The binder covers a surface of tRNA (cytidine(56)-2'-O)-methyltransferase from the Asgard group where two helices and their neighbouring loops present a patch of hydrophobic side chains, bordered by lysines and serines.

Target sequence: MVLAVLRLLHRIIRDKRMTTHLALTARAFGASSFFYSGDHDGGVEESINDVALEWGGVFNVEYLEKPSNFIKEWKKKGGIIIHLTMYGIELSNFIESMRNMLDKDLLVVVGGAKVPGFIYQLANYNVAIGHQPHSEIAALSVFLDNLSKGEARKKKHSDAKINIVPTERGKQAEANRK

The starting design is a 66-residue minibinder: KKLSKEEALKLFKKIFPEFADDDEDIQKIFNKYYPNPDLFSLEEAKKVFFGHSGEDDEELEELFNQ

The two are predicted to dock like this:
């Protein structure tokens, strides 16, 4: 199973920090790829790649000029589109369907402020993480953590240059350079 | 103020440039809600552009009223 995230409607002026944090969230919670559309932003790509180099693992970040074509091709290959939106079906009512999809490639789509209405039609599932306003980062975090039952966030990367040393009090890290 | 279907399509592409080539999907949504071509109010444009999720959108409202 390939697990990827697509961020729609990135605006280079306003969304650099949000898009970067969505990609880092995707990586930390088990996605192998992060795609984004809207404005092409080399700075966001560089920031994400720098984190992957420092903290290890393999992670792909890629700009999509035509995201709906990408979504349609994902579906054509038998993959599943999950659109995270507060207007969707709440996660608790989706969980059993989710468990029947773990042998398929999953693309988790998050939008910016608003997405065109046909994205709701293109998605296989429109899923809400509760119906209270919060953030796309919170929605993505909760969704991905539930998908892996908390296991993805525990993954370690043997090629990481820095590893956190867990401690009850304070902050400790160690270099792990080749 | 109301917009023709052609004006609404041009507005859609301005608001969503990354979806500008999705004419077939956009037309399906227009035809689902408004099968007979007519003039579109701001609220009708919101339904077509955003589905039934219609919160206010300052960019859409500003461009619609130009």
């Amino acid at each position: 199973m390939v697990l990827a995230v697509l961020r729609l409607l990135h605006r280079i002026i306003r969304d650099k920090r949000m898009t970067t944090h969505l990609a880092l969230t995707a990586r930390a919670f088990g996605a192998s790829s992060f795609f984004y559309s809207g404005d092409h932003d080399g700075g966001v790509e560089e920031s994400i790649n720098d984190v992957a180099l420092e903290w290890g693992g393999v992670f792909n970040v890629e700009y999509l000029e035509k995201p709906s074509n990408f979504i349609k091709e994902w579906k054509k290959k038998g993959g599943i589109i999950i659109h995270l939106t507060m207007y969707g079906i709440e996660l608790s009512n989706f969980i059993e369907s989710m468990r029947n999809m773990l042998d398929k490639d999953l693309l988790v789509v998050v939008g910016g402020a608003k997405v065109p209405g046909f994205i709701y039609q293109l998605a296989n599932y429109n899923v809400a993480i509760g119906h209270q306003p919060h953030s796309e980062i919170a929605a993505l975090s909760v969704f991905l953590d539930n998908l892996s039952k908390g296991e993805a966030r525990k993954k370690k990367h043997s090629d990481a240059k820095i590893n956190i040393v867990p401690t009850e009090r304070g902050k400790q890290a160690e270099a792990n350079r080749k | 103020k109301k917009l023709s279907k052609e004006e609404a399509l041009k507005l859609f592409k301005k608001i969503f440039p990354e979806f500008a080539d999705d004419d077939e999907d956009i037309q399906k949504i227009f035809n689902k809600y408004y099968p007979n071509p007519d003039l579109f109010s701001l609220e009708e444009a919101k339904k077509v552009f955003f589905g039934h999720s219609g919160e206010d959108d300052e960019e859409l409202e500003e461009l619609f009223n130009q």

All structures and binding outcomes here are computed predictions, with no measured affinities behind them. Each variant is made from, and compared with, the best design so far, called the incumbent. Substitutions are always in the binder, and the target's residues are marked as such.

## Variant 1

Q: What comes of changing Phe16 to Trp, Glu24 to Asp, Asp25 to Leu and Glu55 to Gln?

A: The variant is a better predicted binder and becomes the incumbent. In its loop, Trp16 still lies against target Leu9, Val115 and Pro116, and adds a hydrogen bond to the backbone of target Lys114, which a phenyl ring cannot donate. On helix 2, Leu25 covers target Lys72, Phe118 and Leu122, while Asp24 takes over the salt bridge that Asp25 made with that lysine. Gln55 hydrogen-bonds to the backbone of target Ala113. Any of these gains may contribute.

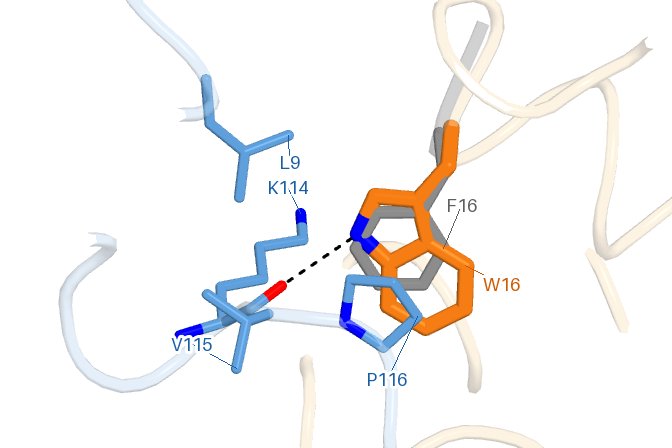
Phe16 to Trp beside target Leu9, Lys114, Val115 and Pro116, with the old side chain gray, the new one orange and target residues blue. Here and below, any dashes link polar atoms that lie close in one sampled model; a bond that most other predictions lack is treated as absent in the text.

## Variant 2

Q: How does the design fare with Ile15 to Ala, Asp21 to Tyr, Asp24 to Arg and Tyr33 to Ile?

A: It is expected to be a much weaker binder, and cannot be placed reliably on the target. Asp21 and Asp24 pair with target Lys66 and Lys72 in the incumbent, so removing both acids and adding a positive charge plausibly hurts. Ile15 and Tyr33 only graze the target.

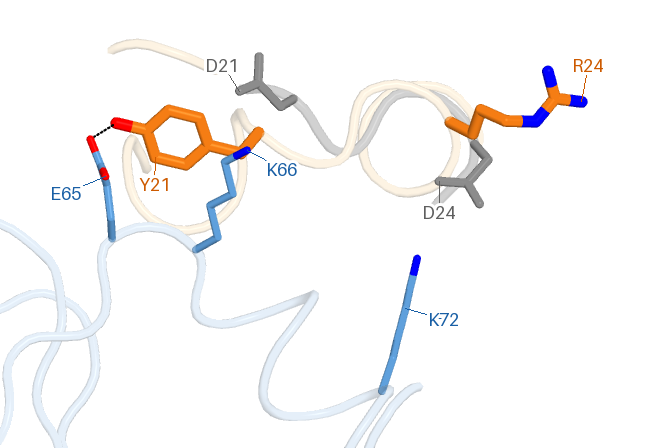
Asp21 to Tyr and Asp24 to Arg, with target Glu65, Lys66 and Lys72.

## Variant 3

Q: What about Glu18 to Lys, Gln55 to Tyr and Asp57 to Glu, all in loops?

A: This is a far poorer predicted binder, with no dependable bound structure. The incumbent's Glu18 rests against target Leu9 and Pro67 and hydrogen-bonds to target Ser37 and the Gly38 backbone. A charged lysine side chain cannot accept hydrogen bonds, which may matter, though the other substitutions also put polar contacts at risk.

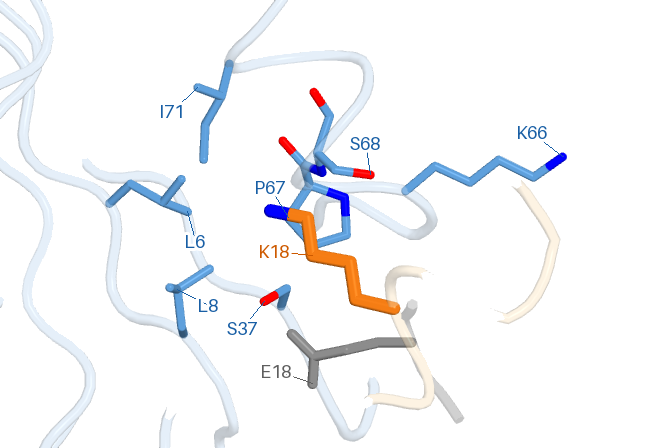
Glu18 to Lys, overlaid on the earlier design's pose, near target Ser37, Lys66 and Pro67.

## Variant 4

Q: What follows from Glu18 to Leu, Phe19 to Val, Asp24 to Gln and Glu59 to Leu?

A: A much weaker binder is expected, and its position is uncertain. Loop residue Phe19 normally nestles among target Leu8, Pro67, Ser68, Pro116, Phe118 and Ile119, a space valine probably underfills. The variant also removes Glu18's hydrogen-bonding group and the acids paired with target Lys72 and Lys114.

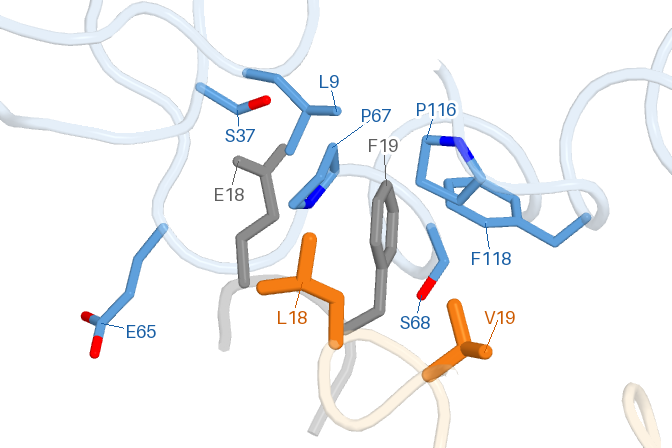
Glu18 to Leu and Phe19 to Val, with target Ser37, Pro67, Pro116 and Phe118.

## Variant 5

Q: How do Asp21 to Pro, Asp24 to Glu and Ile26 to Met turn out?

A: They give a far poorer predicted binder that finds no convincing fit. Proline cannot keep Asp21's salt bridge to target Lys66 and may distort the loop. Glu24 keeps its charge, while Ile26 only brushes target Phe118, so methionine there might act through the binder's own packing.

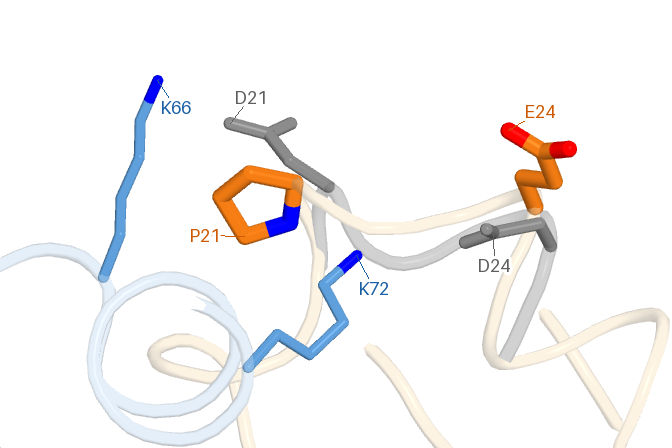
Asp21 to Pro and Asp24 to Glu, with target Lys66 and Lys72.

## Variant 6

Q: What happens with Phe12 to Val, Glu18 to Leu, Phe50 to Trp and Glu59 to Asn?

A: The design is expected to be a far weaker binder, its interface unresolved. In the incumbent, Phe12 on helix 1 covers target Pro116 and Phe118, while Phe50 and Glu59 meet target Lys114. A smaller hydrophobe, a bulkier ring and the missing acids are all possible causes.

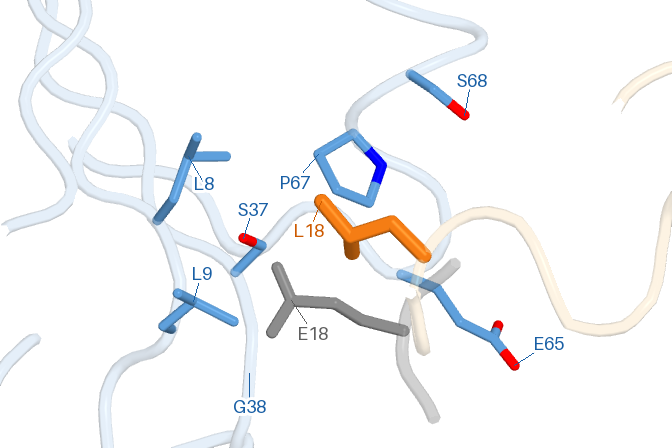
Glu18 to Leu, overlaid on the earlier design's pose, near target Leu9, Ser37 and Gly38.

## Variant 7

Q: What is the effect of Glu18 to Asp, Lys32 to Arg and Asp57 to Glu?

A: The result is a much poorer predicted binder with no trustworthy placement. Every charge is preserved, which suggests that reach and shape matter. Asp18 may fall short of target Ser37 and Gly38, though Lys32's hydrogen bond to target Gln121 and Asp57's salt bridge to target Lys114 could also suffer.

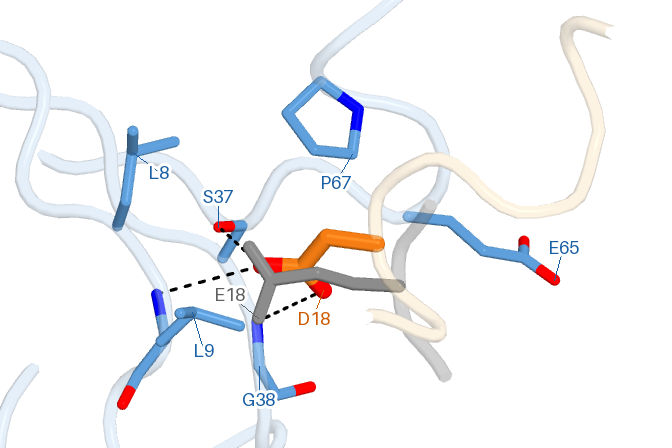
Glu18 to Asp, with target Leu9, Ser37, Gly38 and Pro67.

## Variant 8

Q: Where do Trp16 to Phe, Glu18 to Asp, Phe19 to Tyr and Asp57 to Pro lead?

A: To a far poorer predicted binder, without a reliable model of the complex. Phe16 and Pro57 lack the groups that made polar contacts with target Lys114. The acid at position 18 is again shortened, and Tyr19 would bring a hydroxyl into mostly nonpolar surroundings. Their effects cannot be separated.

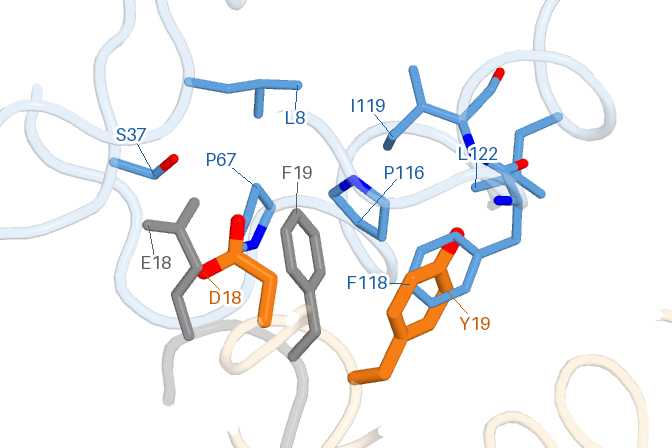
Phe19 to Tyr and Glu18 to Asp, overlaid on the earlier design's pose, near target Ser37, Pro67 and Phe118.

## Variant 9

Q: What do Phe12 to Tyr, Glu18 to Lys and Tyr33 to Glu do together?

A: This variant is expected to be a much weaker binder and has no settled position. It shares the charge reversal at position 18 with variant 3, strengthening that suspicion. Tyr12 also adds polarity where phenylalanine meets target Pro116 and Phe118.

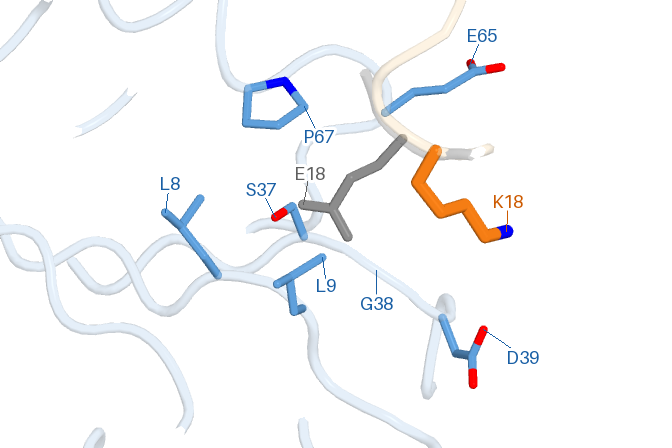
Glu18 to Lys, with target Ser37, Gly38, Asp39 and Glu65.

## Variant 10

Q: And Glu18 to Lys with Ile29 to Ala and Phe49 to Leu?

A: The design is a far poorer predicted binder, with no credible docking. Besides the change at position 18, alanine trims a helix 2 side chain that leans on target Phe118. Phe49 bonds to target Gly117 backbone to backbone, which leucine could in principle also do.

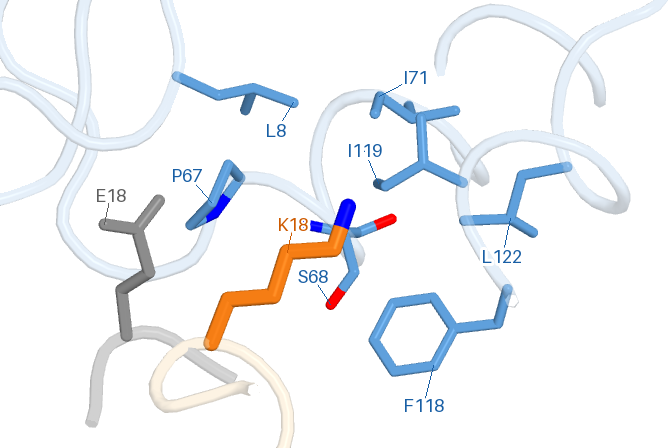
Glu18 to Lys, overlaid on the earlier design's pose, near target Pro67, Ser68 and Phe118.

## Variant 11

Q: How does a variant with Glu18 to Thr, Leu25 to Tyr and Gln55 to Met compare?

A: It is expected to be a far weaker binder, and its contacts are unclear. Threonine lacks glutamate's reach and charge, tyrosine may crowd Leu25's place against target Phe118 and Leu122, and methionine cannot replace Gln55's hydrogen bond to target Ala113.

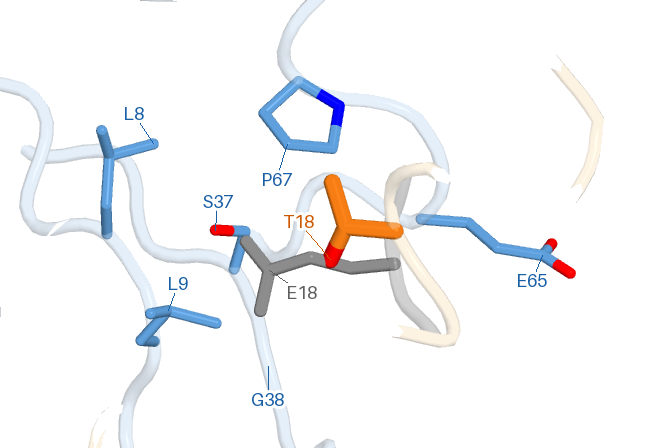
Glu18 to Thr, with target Leu9, Ser37, Gly38 and Pro67.

## Variant 12

Q: What results from Phe19 to Tyr, Leu25 to Asp, Ile29 to Asp and Asp57 to Ser?

A: A much poorer predicted binder results, with no firm placement. Phe19, Leu25 and Ile29 all touch target Phe118, and making them more polar together probably spoils the burial of that ring. Ser57 also gives up a charge facing target Lys114.

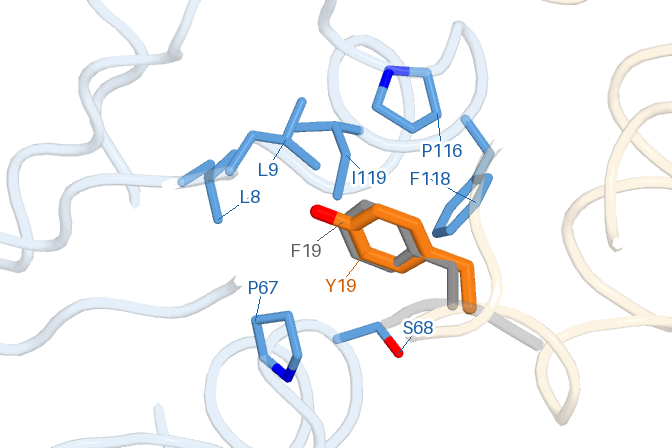
Phe19 to Tyr, with target Leu8, Pro67, Pro116, Phe118 and Ile119.

## Variant 13

Q: What about Ile29 to Glu, Asp38 to Lys and Asp57 to Ser?

A: This design is expected to be a stronger binder, and all three substitutions are carried forward. Glu29 still lies on target Phe118, presumably through its methylene groups, and position 38 makes no lasting contact either way. Target Lys114 loses its salt bridges to positions 57 and 59, but gains packing from Gln55 and a backbone hydrogen bond from Asp56. Gln55 lets go of target Ala113. These exchanges do not clearly explain the gain.

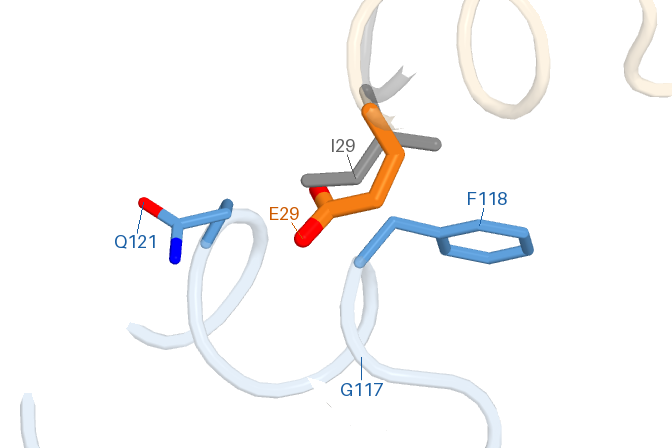
Ile29 to Glu, with target Gly117, Phe118 and Gln121.

## Variant 14

Q: How do Glu7 to Gln, Ile26 to Leu and Lys47 to Leu affect the design?

A: They make it a far poorer predicted binder that cannot be positioned with confidence. Of the replaced residues, only Ile26 holds a contact, now resting on target Phe118. Leucine's different branching may fit badly, but the contacts hardly account for so large a drop.

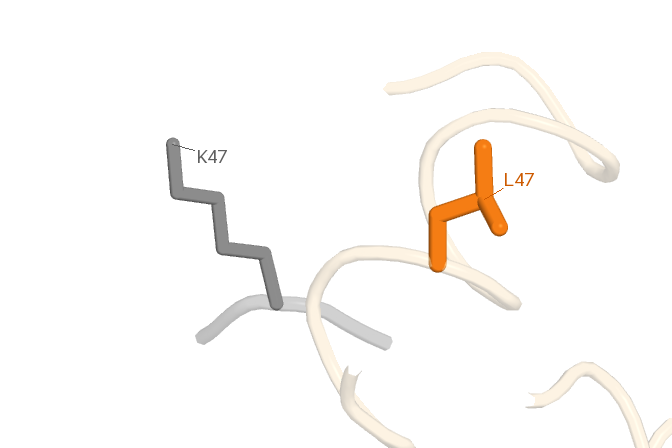
Lys47 to Leu, overlaid on the earlier design's pose, with no target residue near enough to draw.

## Variant 15

Q: What comes of Asn36 to Gly, Pro37 to Lys and Ala45 to Ile?

A: The variant is a better predicted binder and takes over as incumbent. None of these positions engages the target steadily, before or after. Elsewhere, Trp16 loses contact with target Val115, and Glu18 with target Leu9. The interface therefore offers no explanation, although a changed loop or altered packing of helix 3 might help the fold.

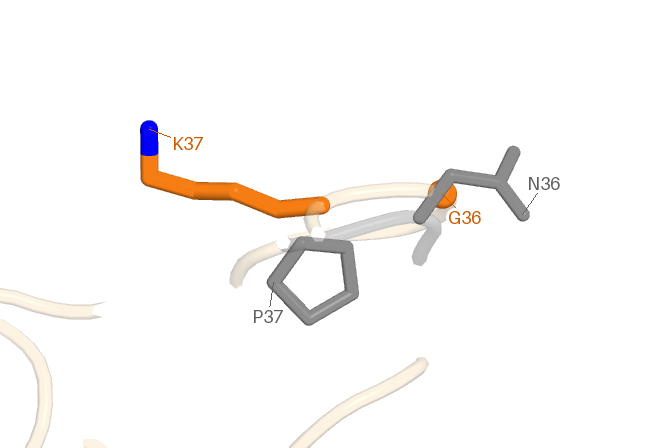
Asn36 to Gly and Pro37 to Lys, with no target residue close enough to show.

## Variant 16

Q: What happens with Ser4 to Thr, Ile15 to His and Asn65 to Phe?

A: A weaker binder is expected, so the incumbent stays. The backbone of Ile15, on helix 1, hydrogen-bonds to target Arg11, whereas His15 only skims that residue. This loss may outweigh the restored contacts with target Val115 and Leu9. Positions 4 and 65 remain off the interface.

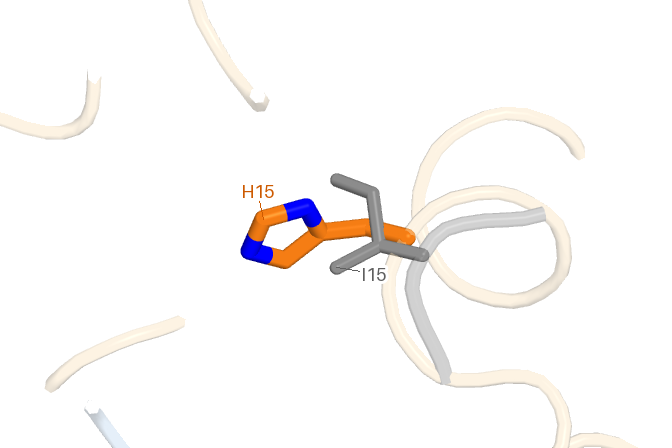
Ile15 to His, with no target residue near enough to draw.

## Variant 17

Q: How do Phe12 to Leu, Asp21 to Glu, Glu29 to Asp and Gln55 to Met fare?

A: The design is a poorer predicted binder. Leu12 loses the ring's hold on target Pro116 and Phe118, and the shorter Asp29 scarcely reaches the latter. Asp24 and Leu25 also part from target Lys72, and Leu25 from target Leu122. Glu21 keeps the salt bridge to target Lys66 and Met55 settles on target Ala113, apparently without making up the difference.

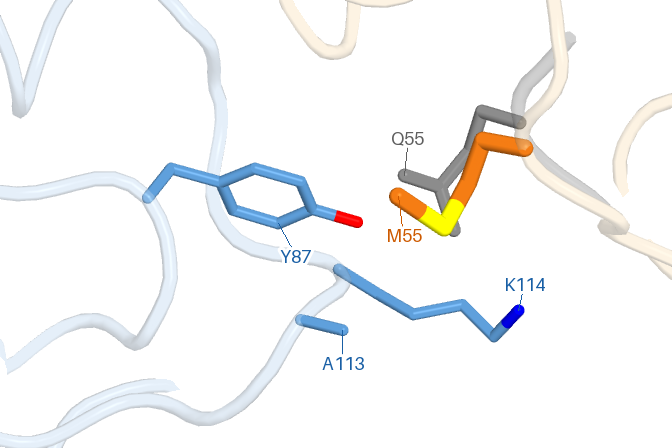
Gln55 to Met, with target Tyr87, Ala113 and Lys114.

## Variant 18

Q: What is the effect of Ile15 to Val, Asp22 to Trp, Glu29 to Lys and Lys32 to Arg?

A: The variant is expected to be a much weaker binder, with no dependable bound arrangement. Bulky tryptophan replaces a small loop residue that hydrogen-bonds to target Ser68, and Lys29 reverses a charge beside target Phe118. Either could be responsible, and the two milder substitutions cannot be excluded.

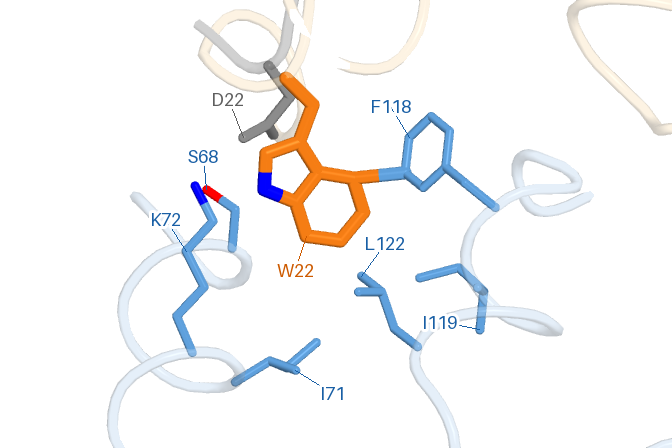
Asp22 to Trp, with target Ser68, Ile71, Lys72 and Phe118.

## What the target wants

The best design is variant 15, which also carries the substitutions of variants 1 and 13 and is a far better predicted binder than the starting design.

Its sequence: KKLSKEEALKLFKKIWPEFADDDDLIQKEFNKYYPGKKLFSLEEIKKVFFGHSGQDSEELEELFNQ

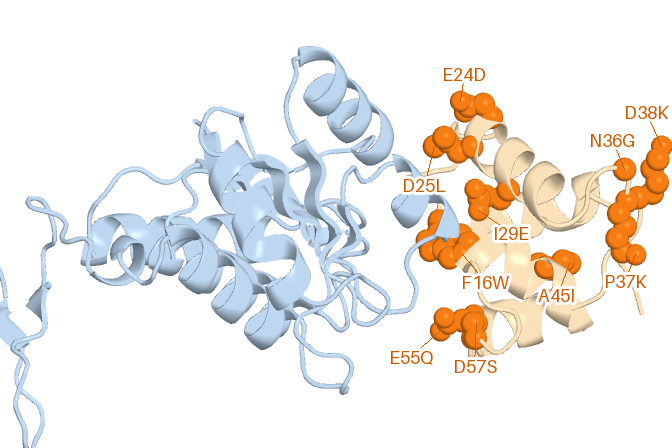
The whole final complex, with the target pale blue, the binder pale orange and side chains that differ from the start as orange spheres.

The predictions favor a hydrophobic cover over target Pro116 and Phe118, built from phenylalanines at binder positions 12 and 19, leucine at 25 and a side chain at 29 that reaches the target's ring, as isoleucine and glutamate do. Beside it, Trp16 and the backbone of Phe49 hydrogen-bond to the target's main chain, and Phe50 lies against target Lys114.

Around the rim they favor acids: Asp21 facing target Lys66, Asp22 facing target Ser68, Asp24 facing target Lys72, and Glu18, which in the final design pairs with target Arg11 and rests on target Pro67. Salt bridges to target Lys114 appear dispensable.

Every variant replacing Glu18 or Phe19 is a far poorer predicted binder, although neither is ever changed alone. The predictions therefore favor keeping both, and avoiding smaller side chains around target Phe118 or bulky and positive residues in place of the rim acids.